# Fitting a nanobody to an F420-dependent oxidoreductase

A lone tryptophan sits in a loop of the target site, which also includes beta strands, helices and several positively charged side chains. The target is a PPOX class F420-dependent oxidoreductase from Chloroflexota, and the binder is a nanobody. All structures and outcomes here are computed predictions, not measurements.

Target sequence: MSGSPKPFVGLERQEYMSLTTFRKTGVPVSTPVWFAQAENRLYVLTDKKSGKVKRIRNNSAVTVAPCTSSGKLLGSAVEAQVRILPPEEESAAVRALNKKYSWKKKVFELMLVLQRSKRQNIYLEIVER

Starting nanobody: EVQLVESGGGLVQAGGSLRLSCAASGFTVSSNNMYWYRQAPGKEREWVAAIFKDGGKLYADSVKGRFTISRDNSKNTVYLQMNSLKPEDTAVYYCNVNLLINPLLDIDYWGQGTQVTVSS

Computed backbone of the complex, before any changes:
Amino acid sequence: MSGSPKPFVGLERQEYMSLTTFRKTGVPVSTPVWFAQAENRLYVLTDKKSGKVKRIRNNSAVTVAPCTSSGKLLGSAVEAQVRILPPEEESAAVRALNKKYSWKKKVFELMLVLQRSKRQNIYLEIVER
Amino acid sequence: EVQLVESGGGLVQAGGSLRLSCAASGFTVSSNNMYWYRQAPGKEREWVAAIFKDGGKLYADSVKGRFTISRDNSKNTVYLQMNSLKPEDTAVYYCNVNLLINPLLDIDYWGQGTQVTVSS
């Protein structure tokens, strides 16, 4: 059987991925992020004030790779494209993230409370390029 | 508290050399990618050099062969050795790091800058 329909195979069973975004000059900045996979897409919850969001607004080309919580890489990078989801399209991301992190629901909810505002939350949709 | 403190700027004749230092506190230099930027009067801030966690280095085309980024992990300090300086290198030089504050939020930190003036 060839031609797997899942583009992000190396991210299966991973809690974190290294999301590499690029400065205007092309210089990479990598951060470990929580993510969830649904079908052919990855979803990331982040803060709208994040440097990664600023970089994505300039350049939506990114790479993703499995990593530890500290960002130590565990596998090869995959080239991807990111979109900031408008509020009306966020439901799939919310469902996927809640499903994956239900075992850490208390911690995840505490992080959202510490951010204090729904308006600080940005959901990213990432697809393979 | 995260701090970046640049030093070593000054007035120098064209063709001369300067070594800039960026003393970091509140995080470990060797665990992060570190950057030098500069901003000339009336211009946008531009990237100059990077040193990555793995020790890899990258330079802007305008400074390749003249500038060298390095770090001393025991002093938690990043350096920019600037040789063969030109009047167009005149700028305020900034040290920069991007740190992950929590899994949702990464923040860019900047130093106060150090002035480099290259006279012809």
């Amino acid at each position: 059987m060839s031609g797997s329909p899942k583009p992000f195979v190396g991210l299966e069973r991973q809690e974190y991925m290294s999301l590499t975004t690029f400065r205007k000059t092309g210089v990479p900045v990598s951060t470990p992020v929580w993510f969830a996979q649904a079908e052919n897409r990855l979803y990331v919850l982040t803060d709208k004030k994040s440097g990664k969001v600023k970089r994505i607004r300039n350049n939506s080309a990114v790479t993703v790779a499995p990593c530890t919580s500290s960002g130590k890489l565990l596998g090869s990078a995959v080239e991807a494209q990111v979109r900031i989801l408008p509020p009306e399209e966020e439901s799939a991301a919310v469902r996927a993230l809640n499903k994956k992190y239900s075992w850490k629901k208390k911690v995840f909810e505490l992080m959202l409370v510490l951010q204090r505002s729904k308006r600080q939350n940005i959901y990213l949709e990432i697809v393979e390029r | 508290e995260v701090q970046l403190v640049e030093s070593g700027g000054g007035l120098v004749q064209a063709g001369g050399s300067l070594r800039l230092s960026c003393a970091a506190s509140g995080f470990t230099v060797s665990s992060n990618n570190m950057y030098w930027y500069r901003q000339a009067p009336g211009k946008e801030r531009e990237w100059v050099a990077a040193i990555f966690k793995d020790g890899g280095k990258l330079y802007a085309d305008s400074v390749k062969g003249r500038f060298t980024i390095s770090r001393d992990n025991s002093k938690n300090t990043v350096y920019l050795q600037m040789n063969s300086l030109k009047p167009e290198d005149t700028a305020v030089y900034y040290c920069n790091v991007n740190l992950l504050i929590n899994p949702l939020l990464d923040i860019d930190y900047w130093g106060q800058g150090t002035q480099v003036t290259v006279s012809s």

Numbering runs sequentially along each chain and follows no antibody scheme. Substitutions are always in the binder, and the residues they contact are the target's. Each trial modifies the current lead, the best design so far.

## The CDR3 loop and its surroundings

Trial 1 changes asparagine 102 to threonine, leucine 104 to tyrosine and isoleucine 107 to glutamine, all in CDR3, the third binding loop. Leu104 lies against target Leu45 and Thr46, and its backbone hydrogen-bonds to Thr46 and Asp47. Asn102 only grazes Gln115, as Ile107 does Lys49. The modelled interaction gets weaker. No reliable pose emerges, so the idea that tyrosine is too bulky remains a guess.

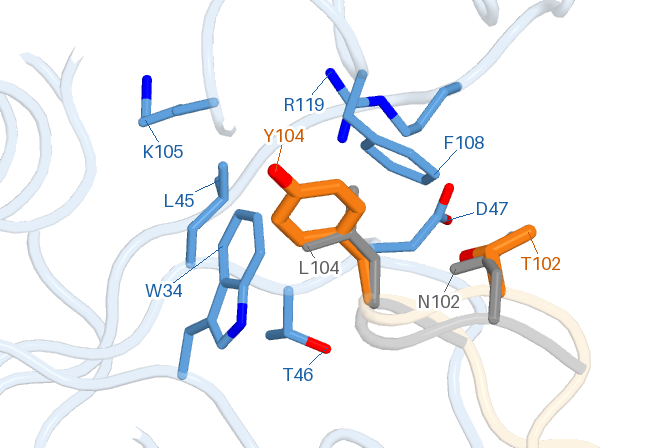
Leucine 104 to tyrosine and asparagine 102 to threonine, with old side chains gray, new ones orange, and target residues including Leu45 and Phe108 blue. These views use one predicted model apiece and draw its polar contacts as dashes; the text goes by what most predictions agree on, which may be fewer bonds.

Trial 2 combines tyrosine 35 to tryptophan, asparagine 98 to tyrosine and proline 103 to methionine. In CDR1, Tyr35 rests on target Val27 and hydrogen-bonds to the backbone of Pro28. In CDR3, Asn98 meets Val29, while Pro103 brushes Pro32 and Val33. The set is predicted to be harmful. The binder's placement becomes uncertain, and any of these larger side chains might crowd the target's strand.

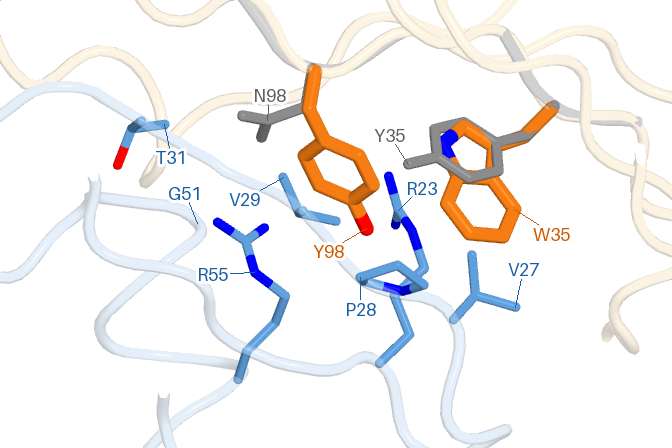
Asparagine 98 to tyrosine and tyrosine 35 to tryptophan, overlaid on the earlier pose near target Val27, Pro28 and Val29.

Trial 3 takes leucine 104 to phenylalanine and aspartate 106 to isoleucine. While Leu104 covers target Leu45 and Thr46, Asp106 nestles against Thr31, Gly51 and Lys52. It hydrogen-bonds to the backbone of the latter two and forms salt bridges with Lys52 and Arg55. The modelled interaction gets much weaker, with no dependable pose. Isoleucine cannot pair with a positive charge, a plausible cause, although phenylalanine may contribute.

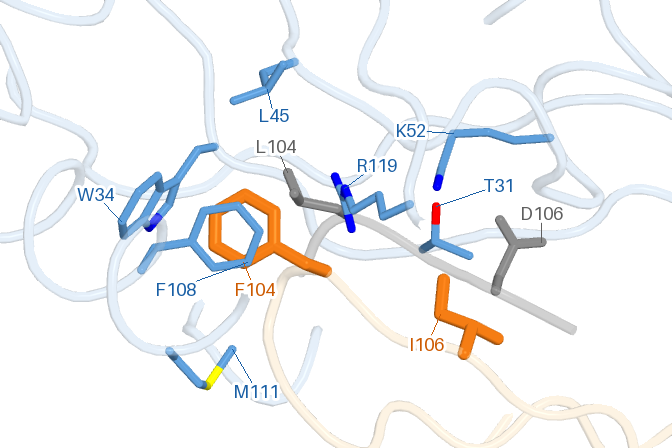
Leucine 104 to phenylalanine and aspartate 106 to isoleucine, with target Thr31, Leu45 and Lys52.

Trial 4 changes aspartate 106 to glutamate and aspartate 108 to glutamate. Asp106 pairs with target Lys52 and Arg55, and Asp108 with Arg23 and Arg55. This is predicted to be harmful, and the complex is left poorly defined. Glutamate keeps the charge but adds a methylene group, so reach probably matters at one or both positions.

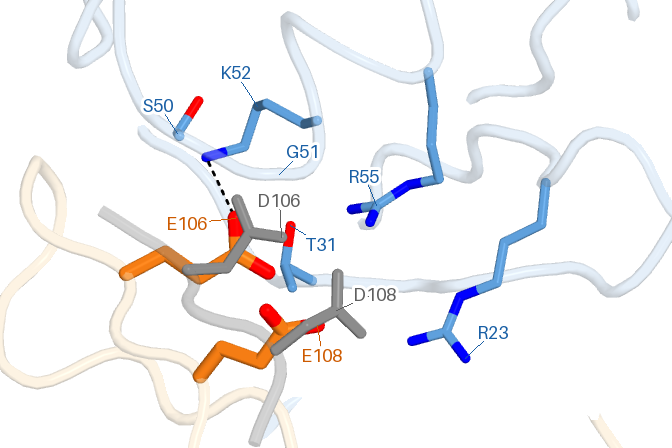
Aspartates 106 and 108 to glutamate, with target Arg23, Lys52 and Arg55.

Trial 5 pairs alanine 50 to valine with asparagine 98 to tyrosine. Ala50, in CDR2, has no consistent partner, whereas Asn98 touches target Val29. The modelled interaction weakens, and no trustworthy pose results. Both variants carrying Tyr98 fare poorly, which suggests limited room, though neither isolates it.

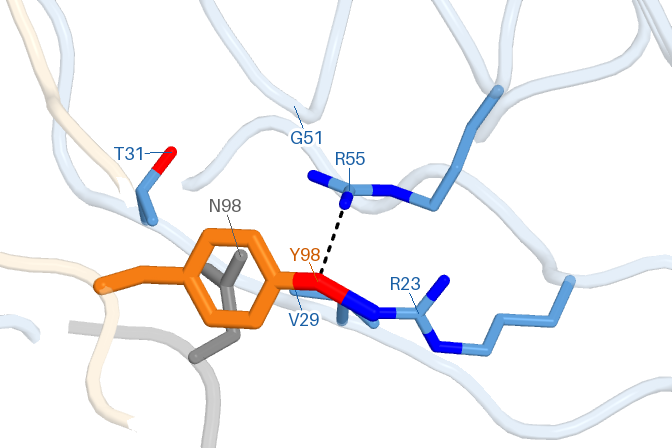
Asparagine 98 to tyrosine among target Val29, Thr31 and Arg55.

## CDR1 and CDR2 beside target Val27 and Pro28

Trial 6 makes two substitutions, tyrosine 35 to phenylalanine and phenylalanine 52 to glycine. Tyr35 contacts target Val27 and Pro28, and Phe52, in CDR2, skims Pro28. The pair is predicted to be harmful. The pose is uncertain, but losing the tyrosine hydroxyl could cost a hydrogen bond, and glycine could loosen CDR2.

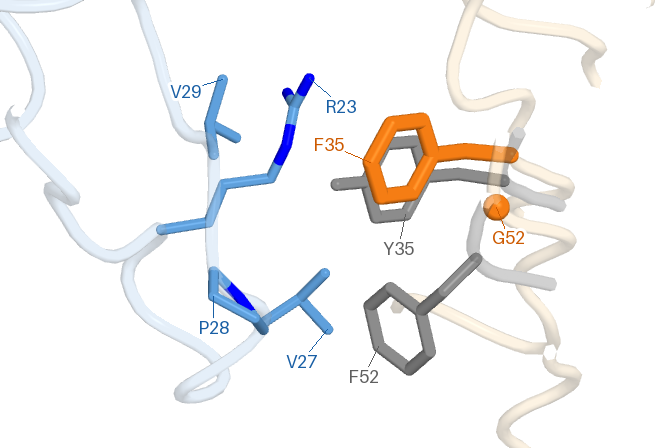
Tyrosine 35 to phenylalanine and phenylalanine 52 to glycine, beside target Val27 and Pro28.

Trial 7 changes leucine 58 to isoleucine in CDR2 and isoleucine 107 to valine in CDR3. The old residues make only glancing contact with target Val27 and Lys49, respectively. The modelled interaction gets stronger, and this variant becomes the current lead. Ile58 settles against Val27, while Val107 has no regular partner. Better nonpolar packing may explain the gain, but the two effects cannot be separated.

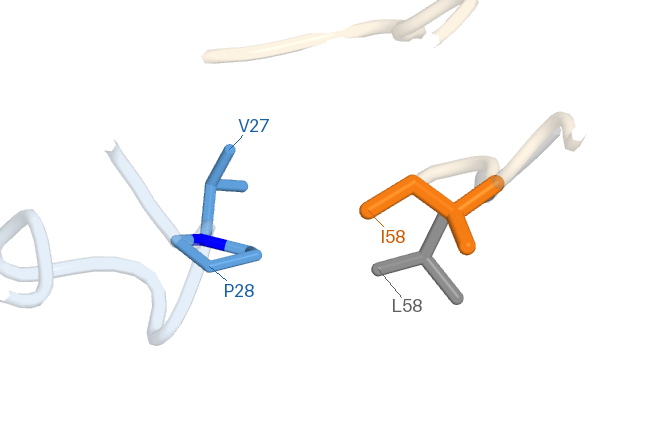
Leucine 58 to isoleucine, next to target Val27 and Pro28.

## The middle of CDR3 and nearby loops

Trial 8 takes leucine 104 to asparagine and leucine 105 to lysine. In the current lead, Leu104 lies against target Leu45, Thr46 and Phe108, and Leu105 against Asp47, Lys49 and Ser50. The change is predicted to be very harmful, leaving no credible pose. Asparagine probably suits the nonpolar surface poorly, and the new lysine may be repelled by target Lys49.

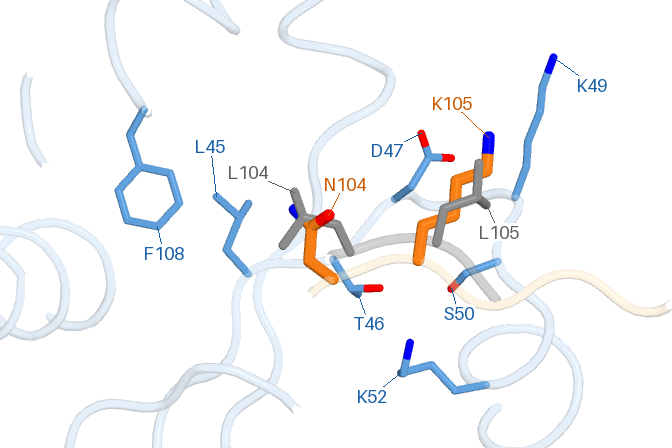
Leucine 104 to asparagine and leucine 105 to lysine, with target Leu45, Asp47, Lys49 and Phe108.

Trial 9 combines phenylalanine 52 to tyrosine with proline 103 to isoleucine. At this stage Phe52 rests on target Pro28, and Pro103 on Phe108. The combination is predicted to be helpful, and both substitutions join the current lead. Tyr52 makes no lasting contact, but Ile103 spreads across target Tyr16, Pro32, Val33, Trp34 and Phe108. Covering this hydrophobic patch plausibly outweighs the loss of a hydrogen bond from the Leu104 backbone to target Lys52.

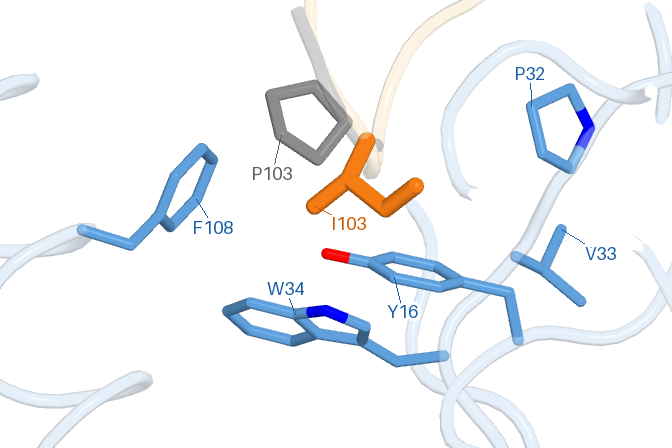
Proline 103 to isoleucine amid target Tyr16, Pro32, Val33, Trp34 and Phe108.

Trial 10 changes asparagine 98 to glutamate and leucine 104 to phenylalanine. Asn98 touches target Val29, and Leu104 sits on Leu45, Thr46 and Phe108. The modelled interaction gets weaker. Glu98 forms salt bridges with Arg23 and Arg55, and Phe104 reaches Trp34, but binder Asp108 loses its bridge to Arg55. The acids may compete for that arginine, so added contacts need not mean improvement.

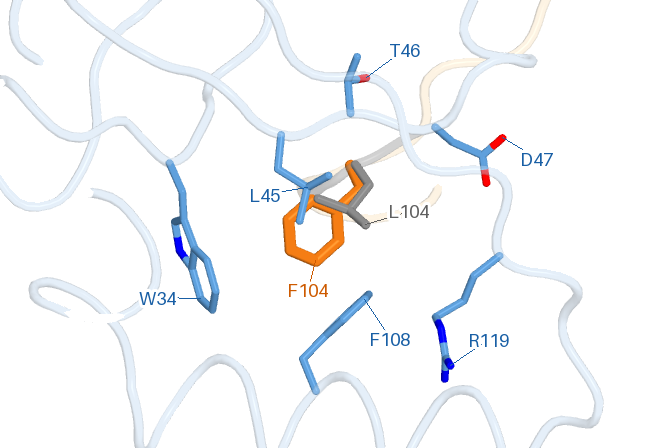
Leucine 104 to phenylalanine, with target Trp34, Leu45 and Phe108.

Trial 11 tests isoleucine 103 to asparagine and leucine 105 to glutamine. Ile103 covers the patch around target Trp34, and Leu105 meets Asp47 and Ser50. The modelled interaction becomes far weaker. Gln105 keeps those partners, but Asn103 retains only Trp34, and binder Asn102 and Leu104 both lose target Phe108. Lost hydrophobic packing is the likeliest explanation.

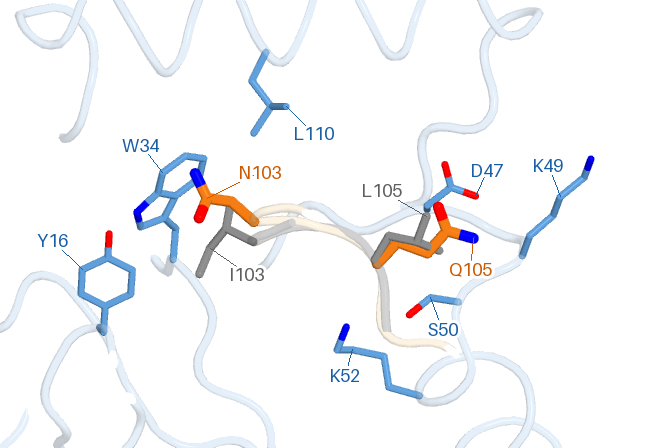
Isoleucine 103 to asparagine and leucine 105 to glutamine, near target Tyr16, Trp34, Asp47 and Ser50.

Trial 12 takes asparagine 98 to aspartate and asparagine 102 to isoleucine. These asparagines contact target Val29 and Phe108, respectively. The result is predicted to be strongly harmful. Asp98 keeps Val29 and gains a salt bridge with Arg55, Ile102 has no stable partner, and binder Leu104 stops packing against Thr46. Another acid may disturb the charge network, but the contacts do not readily explain so large a drop.

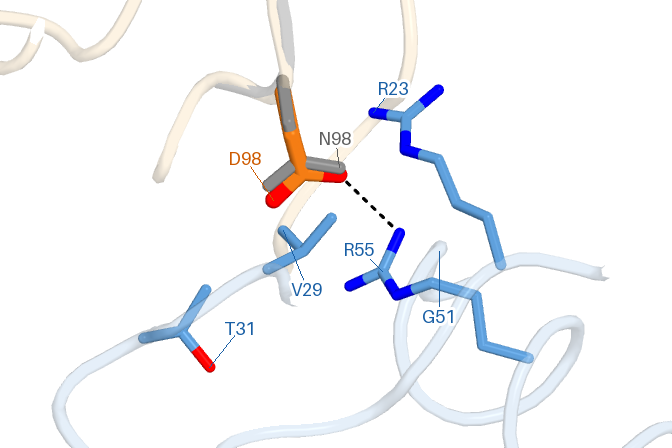
Asparagine 98 to aspartate, with target Arg23, Val29 and Arg55.

## CDR3 against the target's helices

Trial 13 pairs leucine 104 to methionine with aspartate 108 to glycine. Leu104 contacts target Leu45, Thr46 and Phe108, while binder Asp108 bridges Arg23 and Arg55. The modelled interaction weakens sharply, and the binder cannot be placed reliably. Removing the carboxylate is a likely cause, though methionine's flexibility could add to it.

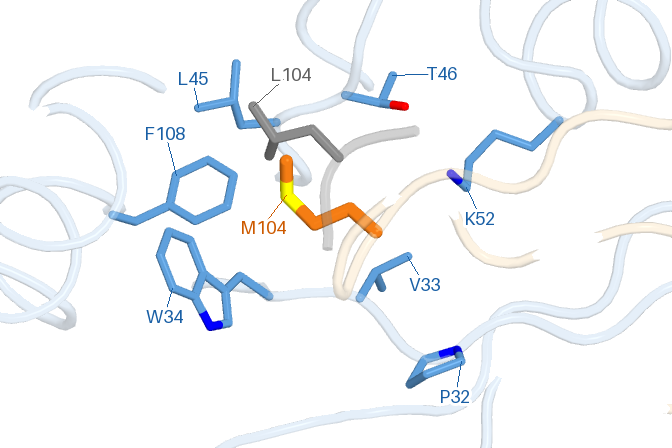
Leucine 104 to methionine, overlaid on the earlier pose near target Trp34, Leu45 and Phe108.

Trial 14 changes asparagine 102 to serine, leucine 104 to glutamate and aspartate 106 to leucine. Asn102 and Leu104 both touch target Phe108, and Asp106 pairs with Lys52 and Arg55. Together these are predicted to be very harmful, and no clear pose remains. The chemistry seems inverted, with a charge facing nonpolar surface and a hydrocarbon facing positive charges.

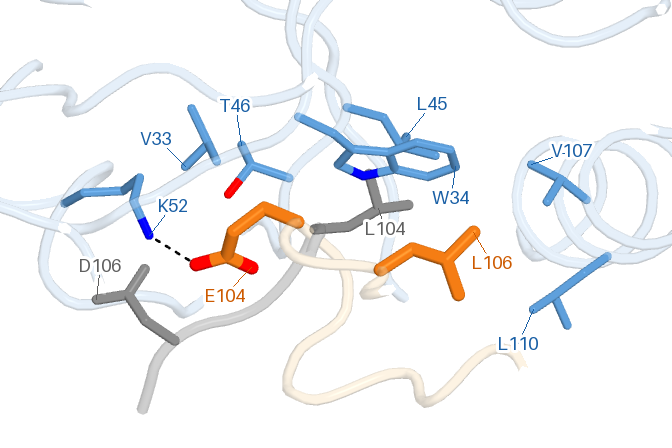
Leucine 104 to glutamate and aspartate 106 to leucine, with target Trp34, Leu45 and Lys52.

Trial 15 combines glycine 56 to serine, isoleucine 58 to threonine and asparagine 102 to threonine. In the current lead, neither CDR2 position, 56 or 58, holds a persistent contact, while Asn102 lies against target Phe108. The modelled interaction gets stronger, and all three are carried forward. None of the new residues consistently touches the target, although binder Leu100 now reaches Thr31. CDR3 may shift subtly, but the contacts leave the gain largely unexplained.

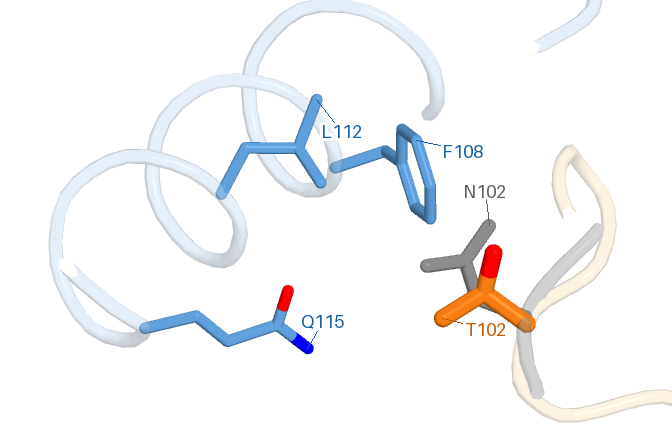
Asparagine 102 to threonine, with target Phe108, Leu112 and Gln115.

Trial 16 takes isoleucine 103 to valine and aspartate 106 to tyrosine. Ile103 occupies the patch around target Trp34, and Asp106 engages Gly51, Lys52 and Arg55. The pair is predicted to be severely harmful, with no convincing pose. Tyrosine probably fits the aspartate's tight, charged site badly, and valine may cover less of the patch.

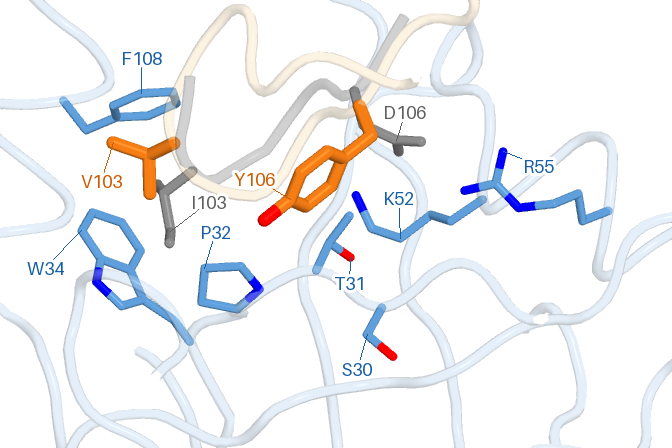
Aspartate 106 to tyrosine and isoleucine 103 to valine, overlaid on the earlier pose near target Trp34, Lys52 and Arg55.

## The whole interface

The best design comes from trial 15, with a confidently predicted interface and a modelled interaction far stronger than the start's. Its new residues are Tyr52, Ser56, Thr58, Thr102, Ile103 and Val107.

Final nanobody: EVQLVESGGGLVQAGGSLRLSCAASGFTVSSNNMYWYRQAPGKEREWVAAIYKDGSKTYADSVKGRFTISRDNSKNTVYLQMNSLKPEDTAVYYCNVNLLITILLDVDYWGQGTQVTVSS

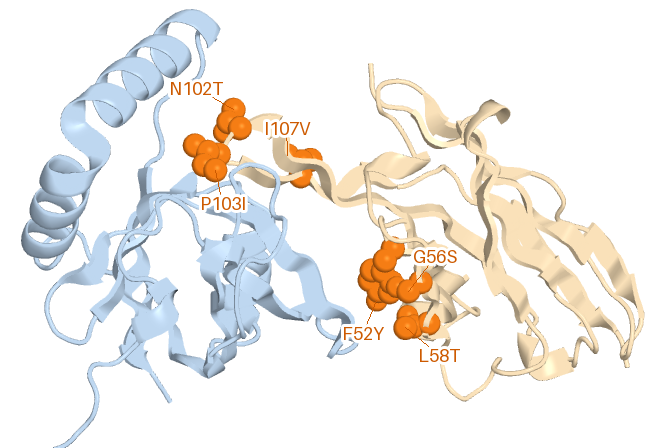
The final complex, with the target pale blue, the binder pale orange and side chains that differ from the start as orange spheres.

The predictions favor a CDR3 with a hydrophobic stretch followed by short acids, although no trial isolates a single substitution. Binder Ile103 covers the patch around target Trp34, Leu104 lies on Leu45 while its backbone bonds to Thr46 and Asp47, and Leu105 rests beside Lys49. Binder Asp106 and Asp108 complement target Lys52, Arg55 and Arg23. In support, binder Tyr35 and Trp47 lie against Val27, and Tyr37 and Asn96 hydrogen-bond to Arg23.

The same predictions argue against polar residues at binder positions 103 to 105, aromatic rings at 104, tyrosine or another acid at 98, and lengthening or removing the aspartates at 106 and 108.